# A helical minibinder against a putative polyhydroxyalkanoic acid system protein

The binder covers a largely hydrophobic helical patch on its target, along with neighbouring strands and loops that offer serine, arginine and exposed backbone. The target is a putative polyhydroxyalkanoic acid system protein from Chromatiaceae, and the binder is a 90-residue minibinder with four helices.

Target sequence: MSRIHFTRRHRLGVDEARVRISEVAQRLEREFHVACRWQGNRLSFKRSGVSGRIDVGEDAVTLDVHLGLFLLPMRQTIANRIDDKLTHVLS

Starting binder sequence: NEEEERELLREYKRLFLELRRELERGGKEEVLKYILKLIKIIFQMAQQQGQEQEELEEVSESFQEFQQLPQSEQIEIAIEDSEIMKAILA

In silico complex, binder last:
């Protein structure tokens, strides 16, 4: 039940934000070997040890991530890495 | 305290990176030894932060789920998750 949860605002509108978040999804797939899938404006990602979603709205995105046992100690590091990627693409 | 927590995390990172090397050298038995060391450190860190029972409870629940898995799956999870650790540290 470990969770990373945060919201980041943007001024892109949902369509452009989806494009930017798709860039994050491609990087997550390459770097972490997660499987990413869109369902409407929700990007889901999953692999052993890490699963979660990014919900894309008109003026914000919301991140929820669950971590497995071995990655619990890295919670803050993982959160910072994802936040940096989101901030970069949404600016 | 914060410094002791940083030292435990540093040791955790070091051991987790060694896990990948030990699989290549010593196979599954050596990996299981390192898994036990990693789990001990996870609980130590949770106990230092664990003036808040919520964190210790979280680790305990995750460990109980892990403990129910066959050893072959436990090893696979540790190896797969070490790939994430390597990516984080790169």
């Amino acid at each position: 039940m470990s969770r990373i949860h945060f919201t980041r605002r943007h001024r892109l509108g949902v369509d452009e934000a989806r494009v930017r978040i798709s860039e994050v999804a491609q990087r997550l797939e390459r770097e972490f070997h997660v499987a990413c899938r869109w369902q409407g404006n929700r990007l889901s990602f999953k692999r052993s040890g890490v699963s979660g979603r990014i919900d894309v709205g008109e003026d914000a995105v919301t991140l929820d991530v669950h971590l497995g046992l071995f990655l619990l100690p890295m919670r803050q590091t993982i959160a910072n890495r994802i936040d940096d990627k989101l901030t970069h693409v949404l600016s | 305290n914060e410094e002791e927590e940083r030292e435990l995390l540093r040791e955790y990172k070091r051991l987790f990176l060694e896990l990948r090397r030990e699989l290549e050298r010593g196979g599954k038995e050596e990996v299981l030894k390192y898994i036990l060391k990693l789990i001990k450190i996870i609980f130590q860190m949770a106990q230092q932060q664990g003036q808040e029972q919520e964190e210790l409870e979280e680790v305990s629940e995750s460990f109980q789920e892990f403990q129910q898995l066959p050893q072959s799956e436990q090893i696979e999870i540790a190896i797969e998750d070490s790939e994430i650790m390597k990516a984080i540290l790169a």

All structures and binding effects described here come from computational prediction, and none is measured. Each variant is made from the current lead, the best design so far, and compared with it.

## The helices around target F70 and the interface rim

The first variant combines Y12→D and A78→L in the starting binder, and the predicted effect is strongly negative. In the lead, binder Y12 hydrogen-bonds to the backbone of target F70 and rests against target P73, while binder A78 touches F70. The variant has no reliable placement on the target, so its contacts cannot be read. A charge beside a hydrophobic patch and extra bulk at position 78 are both plausible causes.

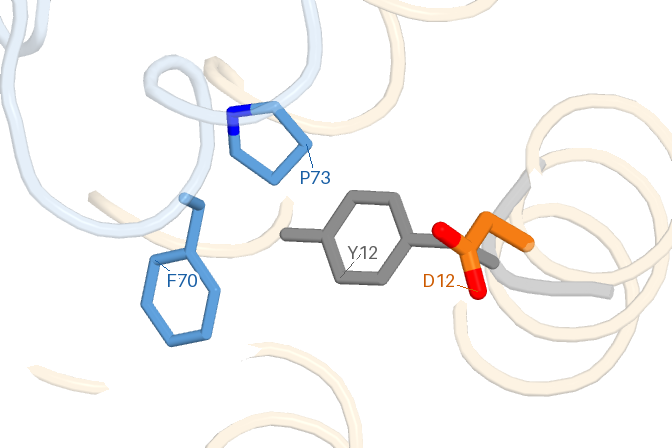
Y12→D near target F70 and P73, with the variant laid onto the earlier design's pose, the old side chain gray, the new one orange and target residues blue. In every panel, a dashed line is a polar contact in that particular model; the text goes by what most predictions agree on, which may be fewer bonds.

With E7→R and Y12→L, computed binding is about the same, and the starting design stays the lead. Binder position 7 has no lasting contact in either form. Leucine at 12 still meets target P73 but lacks the hydroxyl to bond with the F70 backbone. Binder L9, K13 and A87 lose packing contacts, while binder D81 gains a salt bridge to target R47, which may offset the losses.

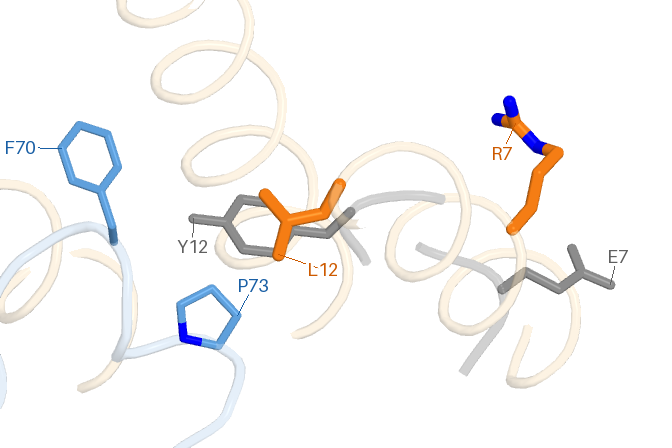
Y12→L and E7→R, with target F70 and P73.

A87→D alone leaves the prediction essentially level and is not kept. The binder's alanine lies against target F32 and bonds through its backbone to target R81. Aspartate replaces these contacts with a hydrogen bond to target H33. Among other shifts, binder E80 gains a salt bridge to target R47 and binder A90 loses its bond to target R81. This rim seems able to trade one set of contacts for another.

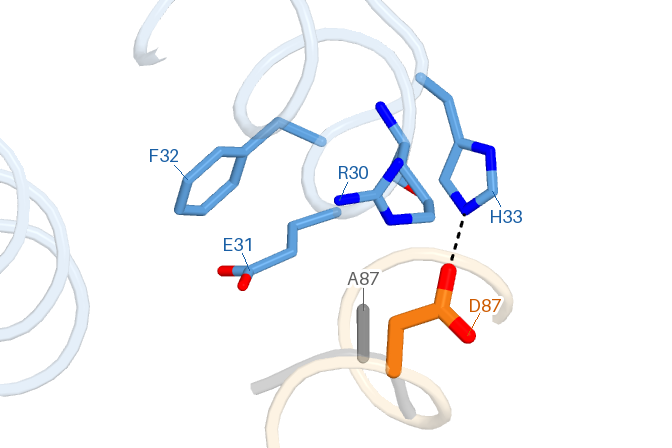
A87→D beside target R30, E31, F32 and H33.

The pair I39→N and F63→L comes out behind in the prediction. Binder residue 39 only grazes target L69 and F70 before and after, and leucine at 63 keeps the contact with L69. Nearby, binder S62 loses L69 and binder E58 loses its salt bridge to target R75. A polar asparagine may unsettle the packing of the binder's helices, but the two substitutions cannot be separated here.

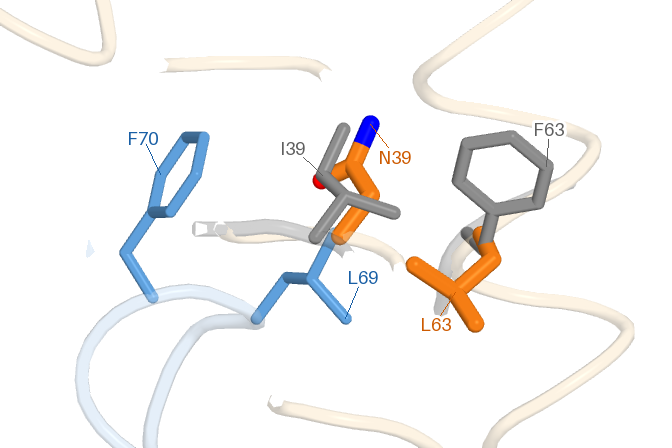
I39→N and F63→L, with target L69 and F70.

F66→Y together with A90→S makes no appreciable predicted difference, so the lead is unchanged. The binder's new tyrosine covers target L69 and F70 as phenylalanine does, which suggests there is room for the hydroxyl. At the binder's C terminus, serine loses the backbone hydrogen bond to target R81, while binder I39 gains contact with target F70.

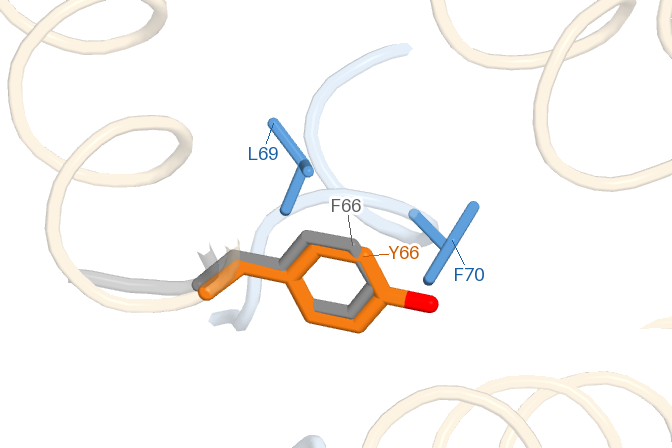
F66→Y against target L69 and F70.

## Helices 4 and 2, from target R47 to I78

Computed binding goes up with E80→D and D81→E, and this variant becomes the current lead. The shorter binder D80 keeps the backbone hydrogen bond to target R47, as well as the hydrogen bond and packing with target S48. Binder residue 81 gives up its own bond to S48. As glutamate it lies along target G49, G68 and F70 and hydrogen-bonds to the backbone of L69 and F70. The extra methylene probably lets the carboxylate reach backbone NH groups there, although neither substitution is tested alone.

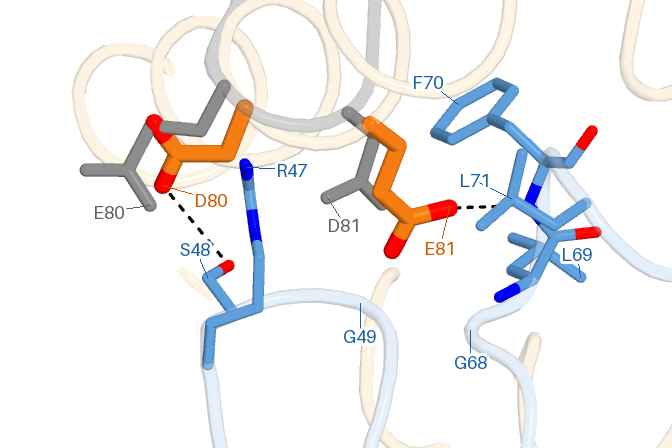
D81→E and E80→D among target R47, S48, G49 and G68 to L71.

L38→D brings a predicted loss. Binder L38 belongs to the hydrophobic lining around target F70, whereas aspartate makes no consistent contact. Helix 3 also loses contacts, including binder E55 with target R75 and binder S62 with target L69. A short, charged side chain is likely a poor neighbour for the phenyl ring, and the disturbance appears to spread.

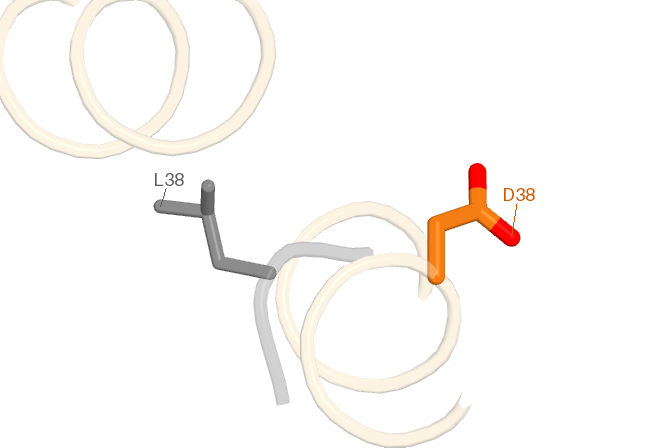
L38→D, with the old binder laid onto the new pose and no target residue near enough to draw.

For E83→D with I88→T, the predicted effect is negative. Binder E83 forms a salt bridge with target R47, which the shorter aspartate scarcely reaches. Binder I88 sits against target M74 and I78. Threonine keeps I78 and the backbone bond to target R81, but touches target T77 in place of M74. The lost charge pair, the smaller hydrophobic surface or both could be responsible.

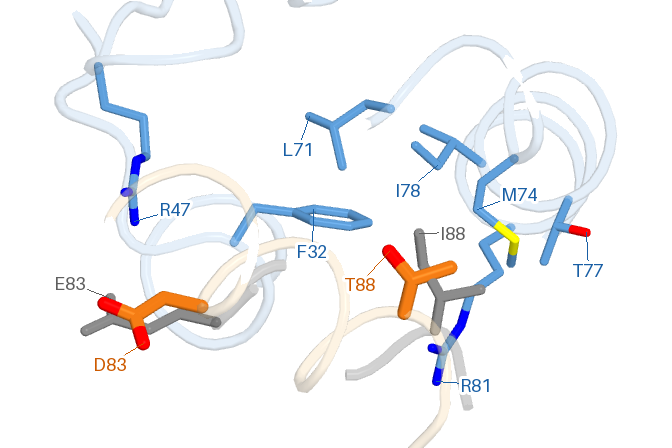
I88→T and E83→D, with target residues including R47, M74, T77, I78 and R81.

## The surfaces facing target L69 and S48

S62→M gives a predicted gain and is carried into the current lead. The binder's serine hydrogen-bonds to target R3 and touches target L69. Methionine gives up that bond and spreads across target S2, G68, L69 and L72. Binder E58 shifts from target R3 to a hydrogen bond with S2, and the salt bridge from binder E55 to target R75 disappears. A long, flexible, nonpolar side chain seems to fill space that serine leaves open, outweighing the polar contacts lost.

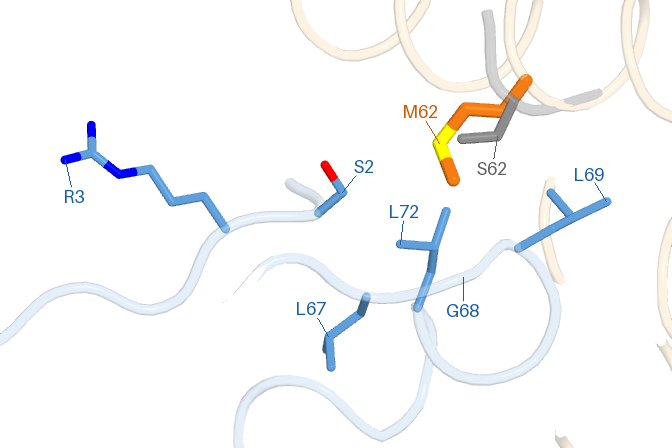
S62→M among target S2, R3, L67, G68, L69 and L72.

When D80→W is paired with A87→D, computed binding goes down sharply. Tryptophan bonds to the backbone of target F32 and contacts target V34, R47 and V50, but the hydrogen bonds of binder D80 to R47 and S48 are gone. Binder residue 87 no longer touches F32, and binder E83 loses its salt bridge to R47. A87→D is neutral in the starting design, which points toward the tryptophan, though the aspartate may behave differently in this lead.

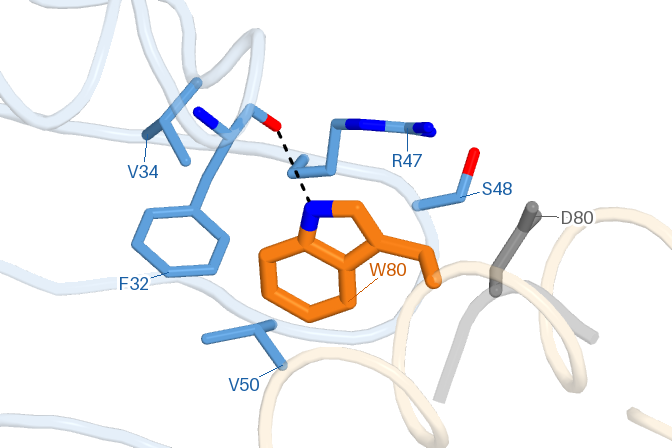
D80→W with target F32, V34, R47, S48 and V50.

The single substitution D80→Y also falls behind in the prediction. Tyrosine lies against target F32, R47 and S48 without the aspartate's hydrogen bonds. As with tryptophan, binder E83 loses target R47 and binder E81 loses target G49. Both glutamate and aspartate at 80 support the polar contacts with R47 and S48, and aromatic packing apparently does not replace them.

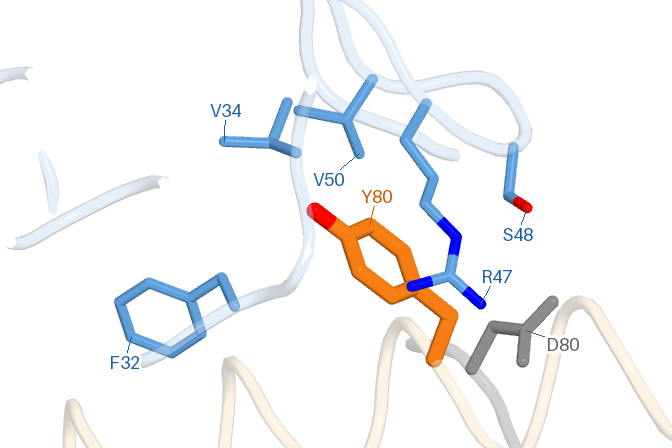
D80→Y beside target F32, V34, R47, S48 and V50.

Combining M45→L and F66→V produces a predicted loss. Binder residue 45 touches target P73 in either form. Binder F66 spans target L69 and F70, while valine reaches only L69. Reduced cover of F70 is a reasonable explanation and fits the earlier tolerance of tyrosine, but a cost from M45→L is not excluded.

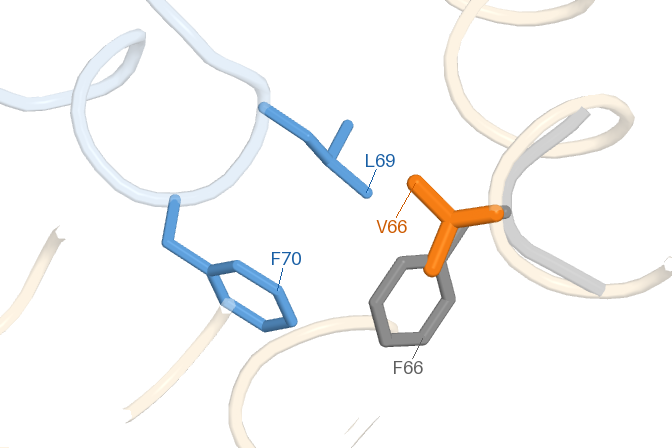
F66→V with target L69 and F70.

The variant with F16→M and F63→A comes out ahead in the prediction, and both substitutions pass into the current lead. Binder F16 rests on target F70, which methionine only brushes. Binder residue 63 is marginal to target L69 before and after. Binder Y12 adds a contact with target M74 as binder L9 loses its packing with target P73. These contacts do not explain the gain, which might arise from packing within the binder.

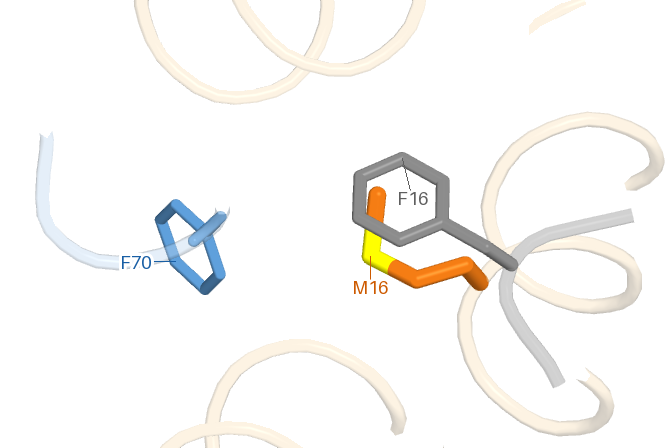
F16→M near target F70.

E81→K has a large negative predicted effect. Binder E81 accepts a hydrogen bond from the backbone of target F70. Lysine cannot do this, and instead bonds to the backbone of target S48, with its positive charge close to target R47. Binder D80 gains a salt bridge to R47 but loses its hydrogen bonds to R47 and S48. Since lysine still lies against target G49 and F70, the cost probably comes from charge and hydrogen bonding.

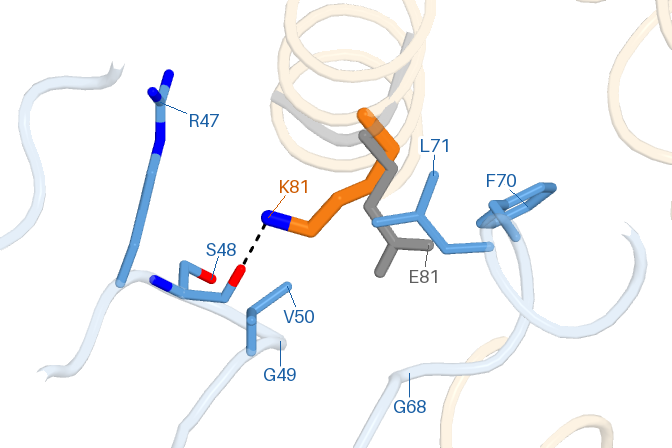
E81→K among target R47 to V50, G68, F70 and L71.

## Helix 1 and target F70 to M74

L9→K is about neutral in the prediction and is not carried forward. In this lead, binder L9 only skims target P73 and M74. Lysine does the same and also grazes target T77. The position appears peripheral enough for a charge to remain in solvent.

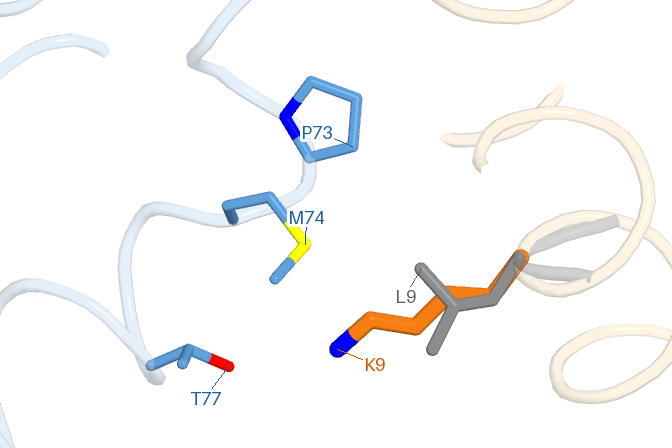
L9→K near target P73, M74 and T77.

With Y12→W and L38→W, computed binding drops steeply. Binder W12 keeps the bond to the target F70 backbone and the contacts with target P73 and M74, and binder W38 still meets F70. Elsewhere, binder K13 loses M74 and binder A87 loses its backbone bond to target R81. Crowding by two large rings is possible, but the contacts alone do not account for so large a loss.

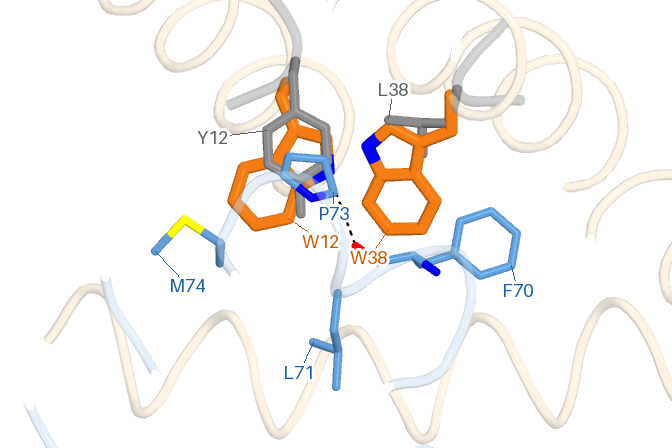
Y12→W and L38→W, with target F70, L71, P73 and M74.

Y12→L on its own gives a predicted loss. Leucine retains target P73 but loses target M74 and the hydrogen bond to the F70 backbone. Binder K13 also loses M74, and binder I84 loses target G49 and V50, while binder A78, I88 and L89 gain contacts. Tyrosine's reach and hydroxyl seem to matter in this lead. The same substitution is tolerated alongside E7→R in the starting design, so its cost appears to depend on the surrounding sequence.

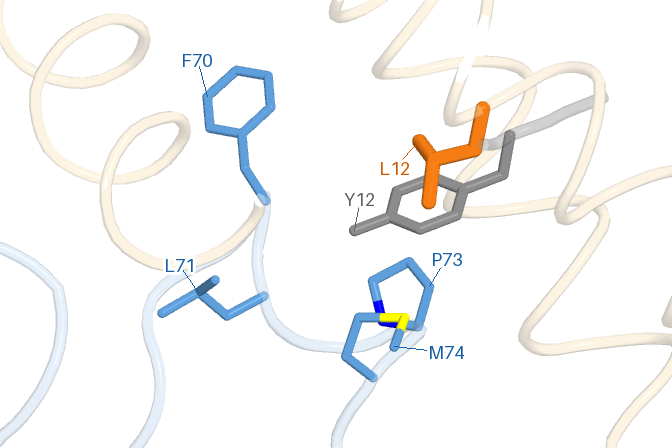
Y12→L beside target F70, L71, P73 and M74.

Y12→L paired with Q64→R likewise comes out behind the lead in the prediction. Binder position 64 makes no stable target contact as glutamine or arginine. Leucine at 12 again holds only target P73, and binder K13 and I84 lose the same contacts as before. The leucine is probably enough to explain the result.

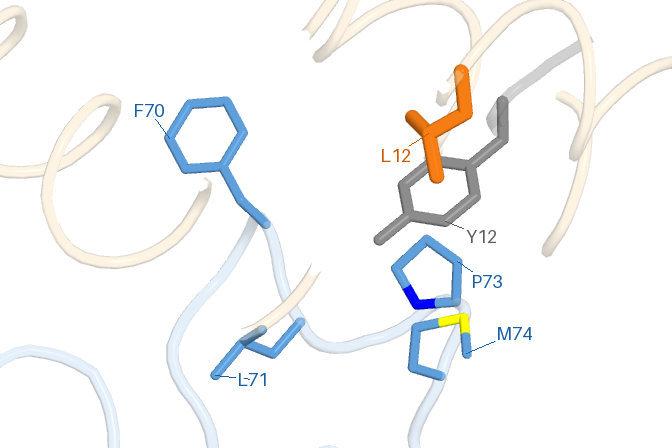
Y12→L in the paired variant, with target F70, L71, P73 and M74.

## The whole interface

The best design overall carries F16→M, S62→M, F63→A, E80→D and D81→E. It comes out far ahead of the starting binder in the prediction, and its interface is modelled with confidence.

Final binder sequence: NEEEERELLREYKRLMLELRRELERGGKEEVLKYILKLIKIIFQMAQQQGQEQEELEEVSEMAQEFQQLPQSEQIEIAIDESEIMKAILA

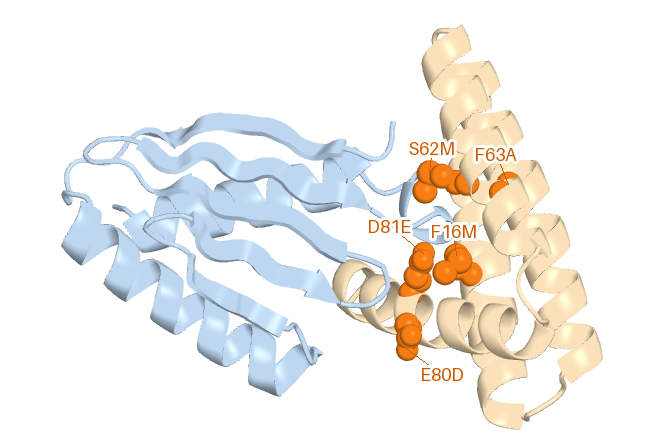
The whole final complex, with the target pale blue, the binder pale orange and side chains that differ from the start as orange spheres.

The predictions favor a hydrophobic cradle around target L69, F70 and P73, built from binder I35, L38, I39, I42, M45, F66 and I77. An aromatic ring appears to suit position 66, and methionine at 62 extends the packing to target G68 and L72. On helix 1, tyrosine at 12 joins a backbone hydrogen bond to contact with target P73 and M74. Binder positions 16 and 63 need not be aromatic, since methionine and alanine are favored there as a pair.

Along helix 4, the favored pattern is acidic side chains of suitable length: aspartate at 80 by target S48, glutamate at 81 reaching the target F70 backbone, and glutamate at 83 pairing with target R47. Binder I84, M85 and I88 supply nonpolar cover for target V50, L71, M74 and I78. Binder positions 9, 87 and 90 each tolerate a change in at least one setting.

The predictions disfavor aspartate at binder position 38, an aromatic residue at 80, lysine at 81 and, in the final design, leucine at 12. Paired substitutions add less certain warnings against aspartate at 12 with leucine at 78, tryptophans at 12 and 38, asparagine at 39, and smaller or more polar side chains at 66, 83 and 88.